Tuning an antibody Fv against a bacterial phosphohydrolase

The target is a bacterial phosphohydrolase: MSEVPLTSTVTCPNCGKKTEETMPEDSCQYFWECPHCGEVLKAKQEDCCVFCSYGDTACPPVQQDQHCC

The starting Fv, with each chain numbered sequentially, is: VH: EVQLVESGPALVKPTQTLTLTCSFSGFSLSDGYIIMSWIRQPPGKALEWLALIVAFRRSSYITYSSSLKTRLTISKDTSKSQVVLTMTNMDPVDTATYYCARISRGRFSLTFYVDLWGRGTLVTVSS VL: QPVLTQPPSASGTPGQRVTISCSGSSSSFSRQYISWYQQVPGTAPKLLIYGNSKRASGVPDRFSGSKSATSASLAISGLQSEDEADYYCAAFDFYDDVPNVFGGGTKLTVL

This is the structural model for those sequences.
Amino acid sequence: MSEVPLTSTVTCPNCGKKTEETMPEDSCQYFWECPHCGEVLKAKQEDCCVFCSYGDTACPPVQQDQHCC
Amino acid sequence: EVQLVESGPALVKPTQTLTLTCSFSGFSLSDGYIIMSWIRQPPGKALEWLALIVAFRRSSYITYSSSLKTRLTISKDTSKSQVVLTMTNMDPVDTATYYCARISRGRFSLTFYVDLWGRGTLVTVSS
Amino acid sequence: QPVLTQPPSASGTPGQRVTISCSGSSSSFSRQYISWYQQVPGTAPKLLIYGNSKRASGVPDRFSGSKSATSASLAISGLQSEDEADYYCAAFDFYDDVPNVFGGGTKLTVL
């Protein structure tokens, strides 16, 4: 049974706006396009998932102690 | 059926600009984007990566081979399901088979790999 | 530009096990994932192995891959005549703008 949240609020570092995203349940998403300004993000060097880098909630696999890297 | 089809000229003269189009069909964007690449192979020689585009609805993330980046442009037309490569100032050494490729990602690893290749199109650069 | 080095050729007889190496010259190699491609002459390449060791769909289990910090290997056990082809390793990476690269290729001859 998955008990992990499936949503994350991403703060765009370019425009500062916040967007609530529904995350894939069974994968680690690497790229994200800001719906407000079009800025494309990739996961930071220490992360394997864009939600771990810029969101308030980690990707579901990371929440469940799976390795995205 | 999932397919990638390259199109463009078979013969180009030195100094001319090559434009190649990759048409793709039979698959959808699972993460809201698609990753496409161009790879070439001179006759009897190794594969050489040229360019990659991560195509979103509005924007793109693009990378080029460092040795060729001043000559290359990759772009998309998502309404036509196409990716376009332009290569300027062609020379006989650029004679090669040019492949369109799709890049996929492992679900639980930071691995990227070519999971689908086009059949390739031979481009000959000759006076 | 980073280089993946492969032996230019390898050979074996039917039933033997052969390995093809792929070594990286860049400091990033240890963290990179390697994929392997088979190219029968006159055709496009096809994926054999991704993520260092995972077989693509439809690839026989006699093909296997492994990787260390400095080298990757493709192994073919129970060698068959249809395995005669060119084999390429590759690394695709978005980390710090490291360029994507193919190895130089290995021509496998089945004697």

All structures and changes in binding described here are computed predictions, not laboratory measurements.

The first design carries heavy F108L, which is predicted to leave binding about the same. Phe108 lies against target Asp26, Pro61 and Gln66, whereas leucine keeps only Pro61. Neighbouring heavy Ser109 gains a backbone hydrogen bond with target Cys68. The aromatic ring seems dispensable, but with no gain the starting Fv remains the parent sequence, on which the next design is built.

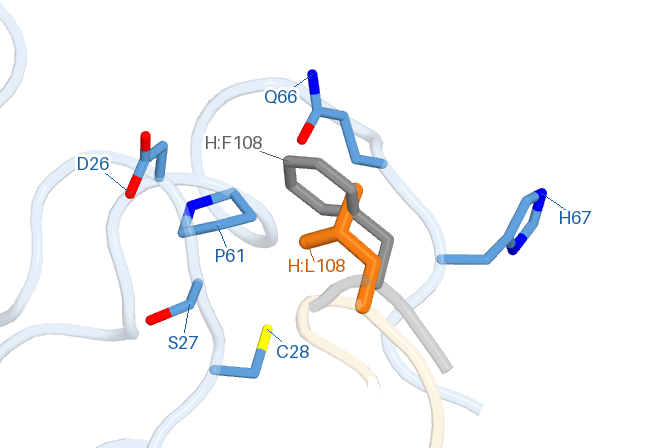
Heavy F108L, with the old side chain gray, the new one orange, and target residues including Asp26, Pro61 and Gln66 blue. Only one of the repeated predictions is pictured each time, with dashes for its possible hydrogen bonds; a bond that most other predictions lack is treated as absent in the text.

Heavy R105K is predicted to boost binding. Arginine hydrogen-bonds to the backbone of target Cys28 and Cys48. Lysine keeps the Cys28 bond and settles against target Tyr30, suggesting that its slimmer, still positive side chain fits better beside that ring. This design becomes the parent sequence.

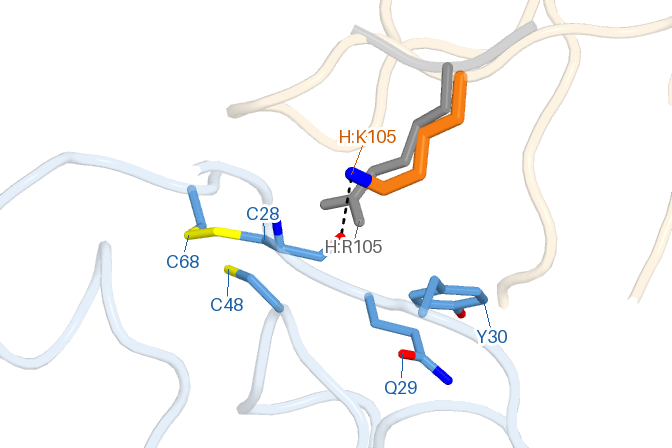
Heavy R105K beside target Cys28, Tyr30 and Cys48.

With heavy L110G and light F94I together, predicted affinity is far lower. Heavy Leu110 touches target Tyr30, Cys48 and Cys69 and shares a backbone hydrogen bond with Cys68, all of which glycine loses. Light Phe94 contacts target Tyr30 and Phe31 and bonds to Lys42 through its backbone, while isoleucine retains only Phe31. Both mutations remove hydrophobic contact with Tyr30, so either could be responsible, and neither is kept.

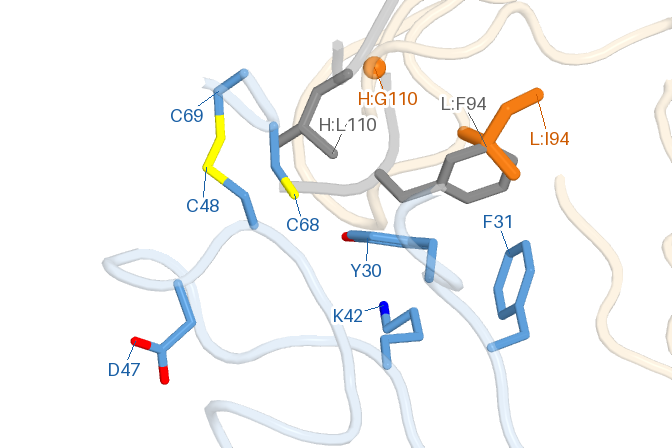
Light F94I and heavy L110G with target Tyr30, Phe31, Lys42, Cys48 and Cys68.

The charge reversal heavy R107E is predicted to make little difference. Arg107 forms a salt bridge with target Asp26, touches Ser27 and bonds to the backbone of Asp26 and Cys28. Glutamate holds no lasting contact, although heavy Phe108 now reaches target His67, Cys68 and Cys69, which may compensate. The parent sequence is unchanged.

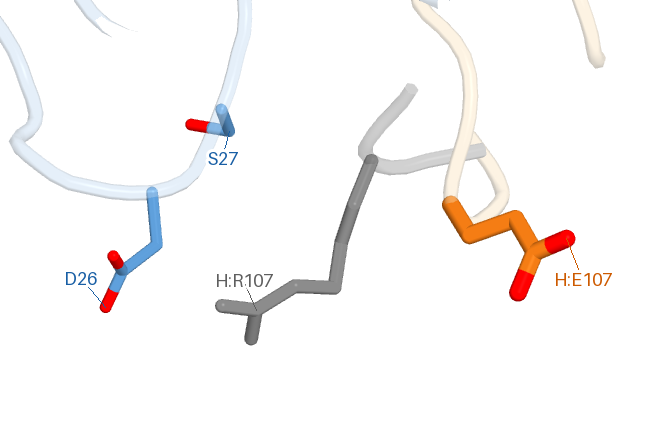
Heavy R107E near target Asp26 and Ser27.

Heavy R107N is also predicted to be harmless. Asparagine gives up arginine's contacts with target Asp26 but preserves the Ser27 contact and the backbone bond with Cys28. Taken together, the two replacements suggest that the salt bridge contributes little, as is common for charge pairs exposed to water. Arg107 stays.

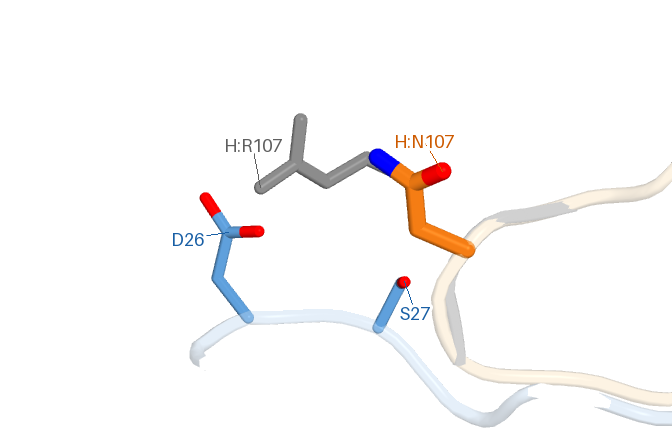
Heavy R107N near target Asp26 and Ser27.

The next mutation, heavy F56N, is predicted to diminish binding. Phenylalanine spreads across target Phe31, Trp32, Glu33 and Val40, while asparagine reaches only Glu33. A small polar side chain probably cannot cover this largely hydrophobic patch, and a new salt bridge from heavy Arg58 to target Glu33 does not make up the difference. The mutation is dropped.

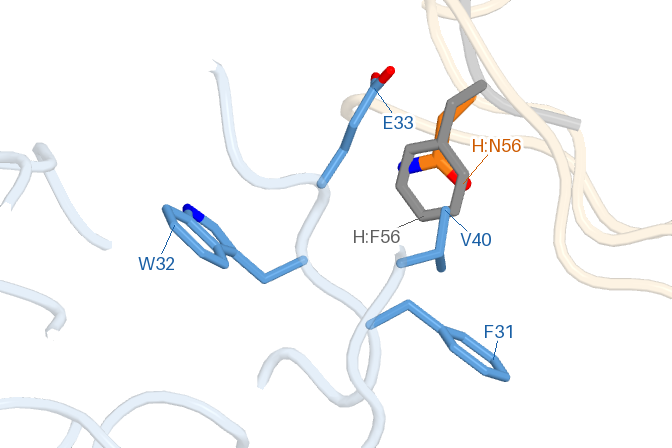
Heavy F56N against target Phe31, Trp32, Glu33 and Val40.

Pairing heavy F108Y with heavy S109N leaves predicted affinity essentially unchanged. Tyrosine keeps the contacts with target Asp26 and Pro61 and adds Ser27. Asn109, like serine, bonds to target Cys68 through its backbone, an interaction that needs no particular side chain, although heavy Leu110 loses its own bond there. The pair is not adopted.

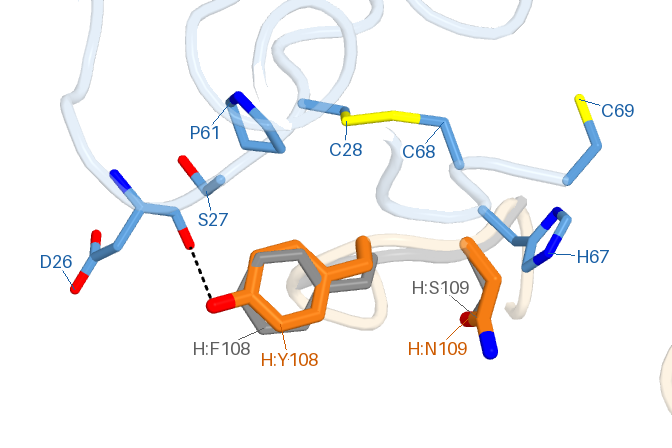
Heavy F108Y and S109N with target Asp26, Ser27, Pro61 and Cys68.

A design combining heavy S60Y and light F94E has lower predicted affinity. Heavy Ser60 only grazes target Val40, and tyrosine finds no stable partner. Light Glu94 loses phenylalanine's contacts with target Phe31 and Lys42 and scarcely reaches Tyr30. Placing a charge beside two aromatic rings is the likelier cause, though the mutations are not tested separately. Both are discarded.

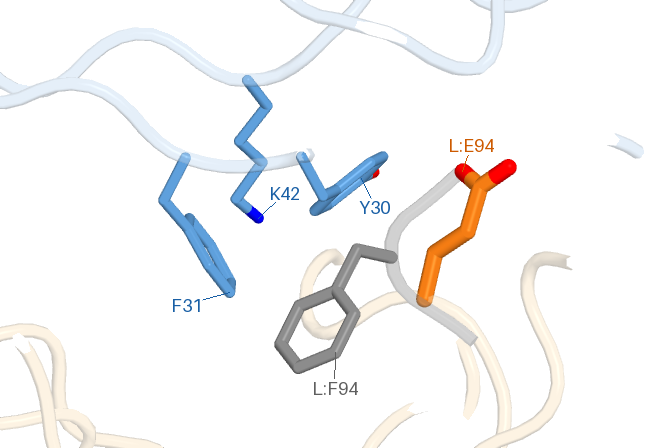
Light F94E beside target Tyr30, Phe31 and Lys42.

Heavy F56W is predicted to be harmful. Tryptophan still meets target Phe31, Glu33 and Val40 but misses Trp32, and heavy Ser109 loses its backbone bond with target Cys68. These modest changes do not clearly explain the result. Since asparagine also fares worse, the site may favor phenylalanine's particular size and shape, and the parent sequence keeps it.

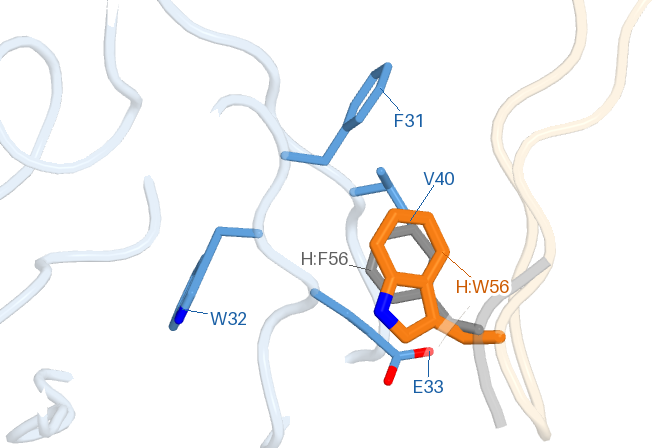
Heavy F56W against target Phe31, Trp32, Glu33 and Val40.

Heavy F56Y together with light D96Y is predicted to diminish binding sharply. Heavy Tyr56 keeps all of phenylalanine's partners and adds a hydrogen bond to the backbone of target Phe31. Light residue 96 only brushes the target, at Lys42 and Gln45 before and Gln45 after. Heavy Ser109 again loses its bond with target Cys68, but the contacts do not account for so large a drop. Neither mutation is carried forward.

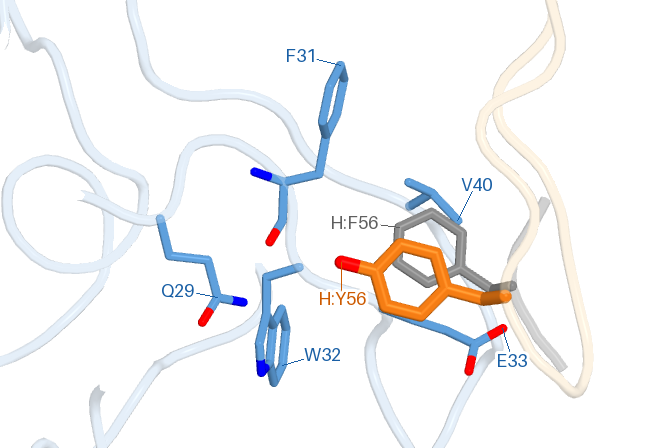
Heavy F56Y among target Gln29, Phe31, Trp32, Glu33 and Val40.

When heavy F56Y is paired instead with heavy F112Y, predicted affinity is again far lower. Tyr56 loses target Trp32, and Tyr112 only skims target Tyr30 and Phe31, against which Phe112 rests. Hydrogen bonds from heavy Ser59 to target Glu33 and from heavy Tyr61 to target Lys42 also disappear. Added hydroxyls may be hard to accommodate against these nonpolar surfaces. F56Y is suspect because both pairs share it, but it is never tested alone. The parent sequence stands.

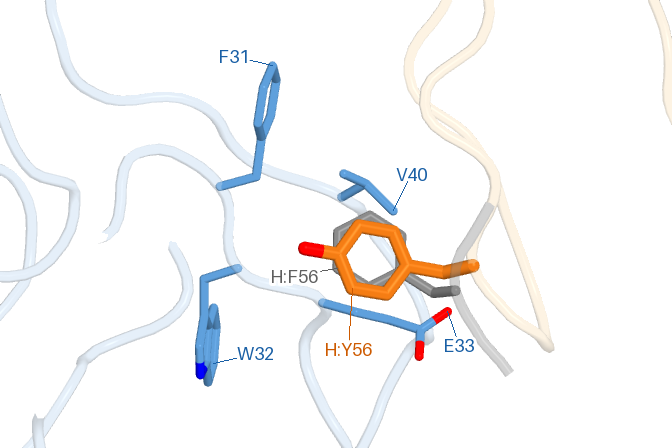
Heavy F56Y with target Phe31, Trp32, Glu33 and Val40.

The combination of heavy R58L and heavy F108L is predicted to be helpful. In the parent sequence, Arg58 makes only glancing contact with target Glu33 and Pro35. Leu58 nestles against both and against Gly38, and its backbone and that of heavy Arg57 hydrogen-bond to Glu33. Leu108 keeps target Pro61 and gives up Asp26. Because F108L alone is neutral in the starting Fv, the closer fit at position 58 probably supplies the gain. Both mutations enter the parent sequence.

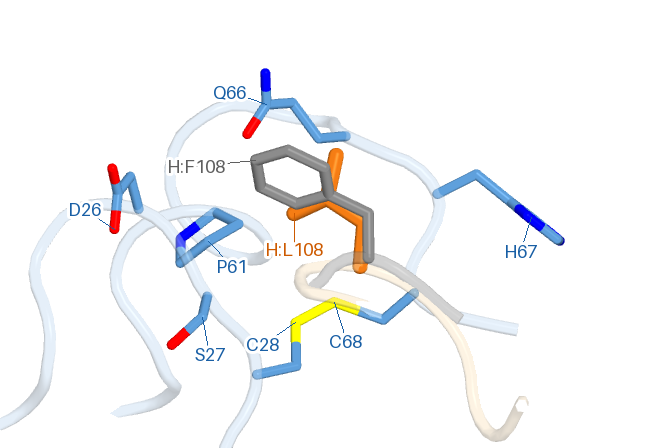
Heavy F108L near target Asp26, Cys28, Pro61 and Gln66.

At the same positions, heavy L58S and heavy L108P are predicted to be very harmful together. Serine hydrogen-bonds to target Glu33 but loses leucine's close fit against Glu33, Pro35 and Gly38. Pro108 still touches target Pro61, yet adjacent heavy Arg107 loses its backbone bond with target Cys28. Lost nonpolar contact, a loop constrained by proline, or both could be responsible. The two leucines remain.

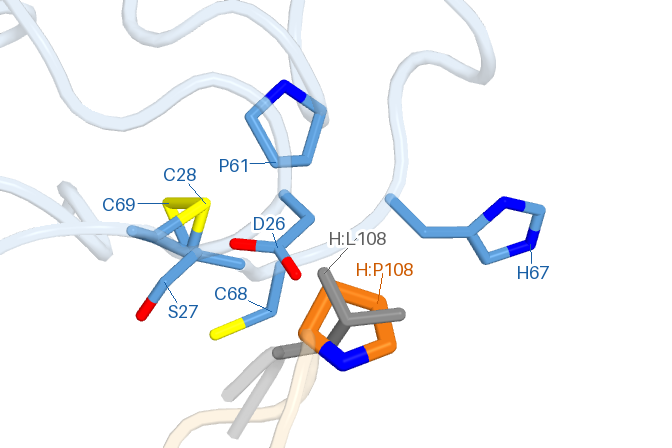
Heavy L108P with target Asp26, Cys28 and Pro61.

With heavy L110P, predicted affinity is higher. Proline keeps leucine's contacts with target Tyr30 and Cys48 while releasing Cys69. Heavy Ser109 regains its backbone bond with target Cys68, heavy Phe112 meets target Phe31, and light Tyr95 reaches target Lys44. Unlike glycine, proline offers a nonpolar surface and restricts the backbone, which may hold the loop in a suitable shape. This design becomes the parent sequence.

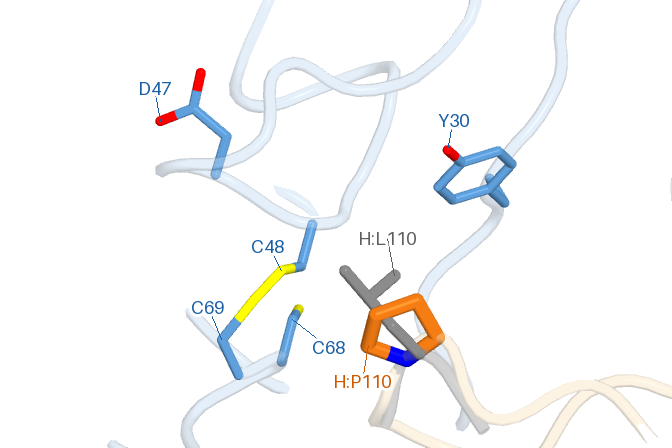
Heavy L110P beside target Tyr30, Cys48, Cys68 and Cys69.

Heavy G32K with light S30G is predicted to be neutral. Neither position engages the target steadily, before or after mutation, which probably explains the result. Light Tyr95 trades contacts with target Tyr30 and Lys44 for a hydrogen bond to Gln45. The mutations are not kept.

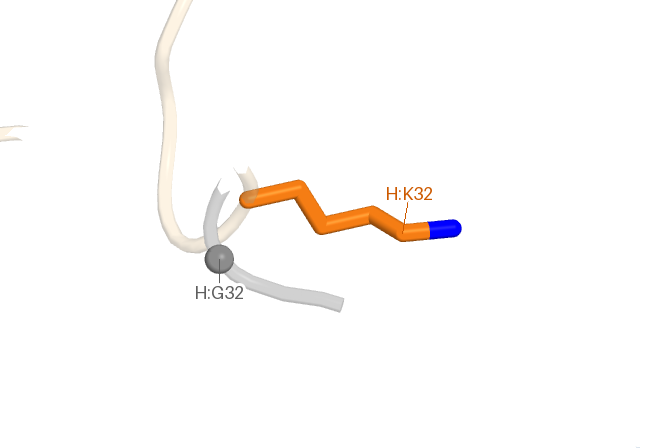
Heavy G32K, with no target residue close enough to be drawn.

The best design therefore carries heavy R58L, R105K, F108L and L110P with an unchanged light chain. Its predicted affinity is far higher than that of the starting Fv, and its interface is modelled with confidence.

Its sequence is: VH: EVQLVESGPALVKPTQTLTLTCSFSGFSLSDGYIIMSWIRQPPGKALEWLALIVAFRLSSYITYSSSLKTRLTISKDTSKSQVVLTMTNMDPVDTATYYCARISKGRLSPTFYVDLWGRGTLVTVSS VL: QPVLTQPPSASGTPGQRVTISCSGSSSSFSRQYISWYQQVPGTAPKLLIYGNSKRASGVPDRFSGSKSATSASLAISGLQSEDEADYYCAAFDFYDDVPNVFGGGTKLTVL

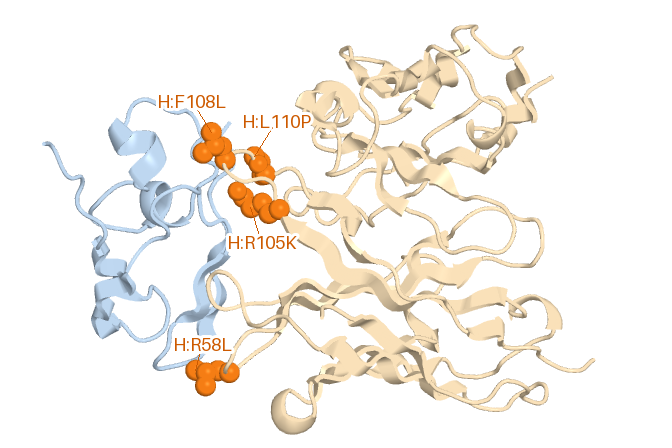
The final complex, with the target pale blue, the binder pale orange, and side chains that differ from the start as orange spheres.

The predictions favor a binder that surrounds target Tyr30 and Phe31 with well-fitted hydrophobic groups. Phenylalanine is preferred at heavy 56 and, on the evidence of paired mutations, at heavy 112 and light 94. Lysine at heavy 105 and proline at heavy 110 add to the cover over Tyr30. Around target Glu33, Pro35 and Gly38, the preference is for leucine at heavy 58, supported by hydrogen bonds from heavy residues 57 to 59.

Heavy 107 accepts positive, negative or neutral polar side chains, heavy 108 accepts leucine, phenylalanine or tyrosine, and heavy 109 makes its backbone bond as serine or asparagine. The predictions disfavor asparagine and tryptophan at heavy 56. With less certainty about each individual mutation, they also argue against tyrosine at heavy 56, heavy 112 or light 96, isoleucine or glutamate at light 94, serine at heavy 58, proline at heavy 108 and glycine at heavy 110.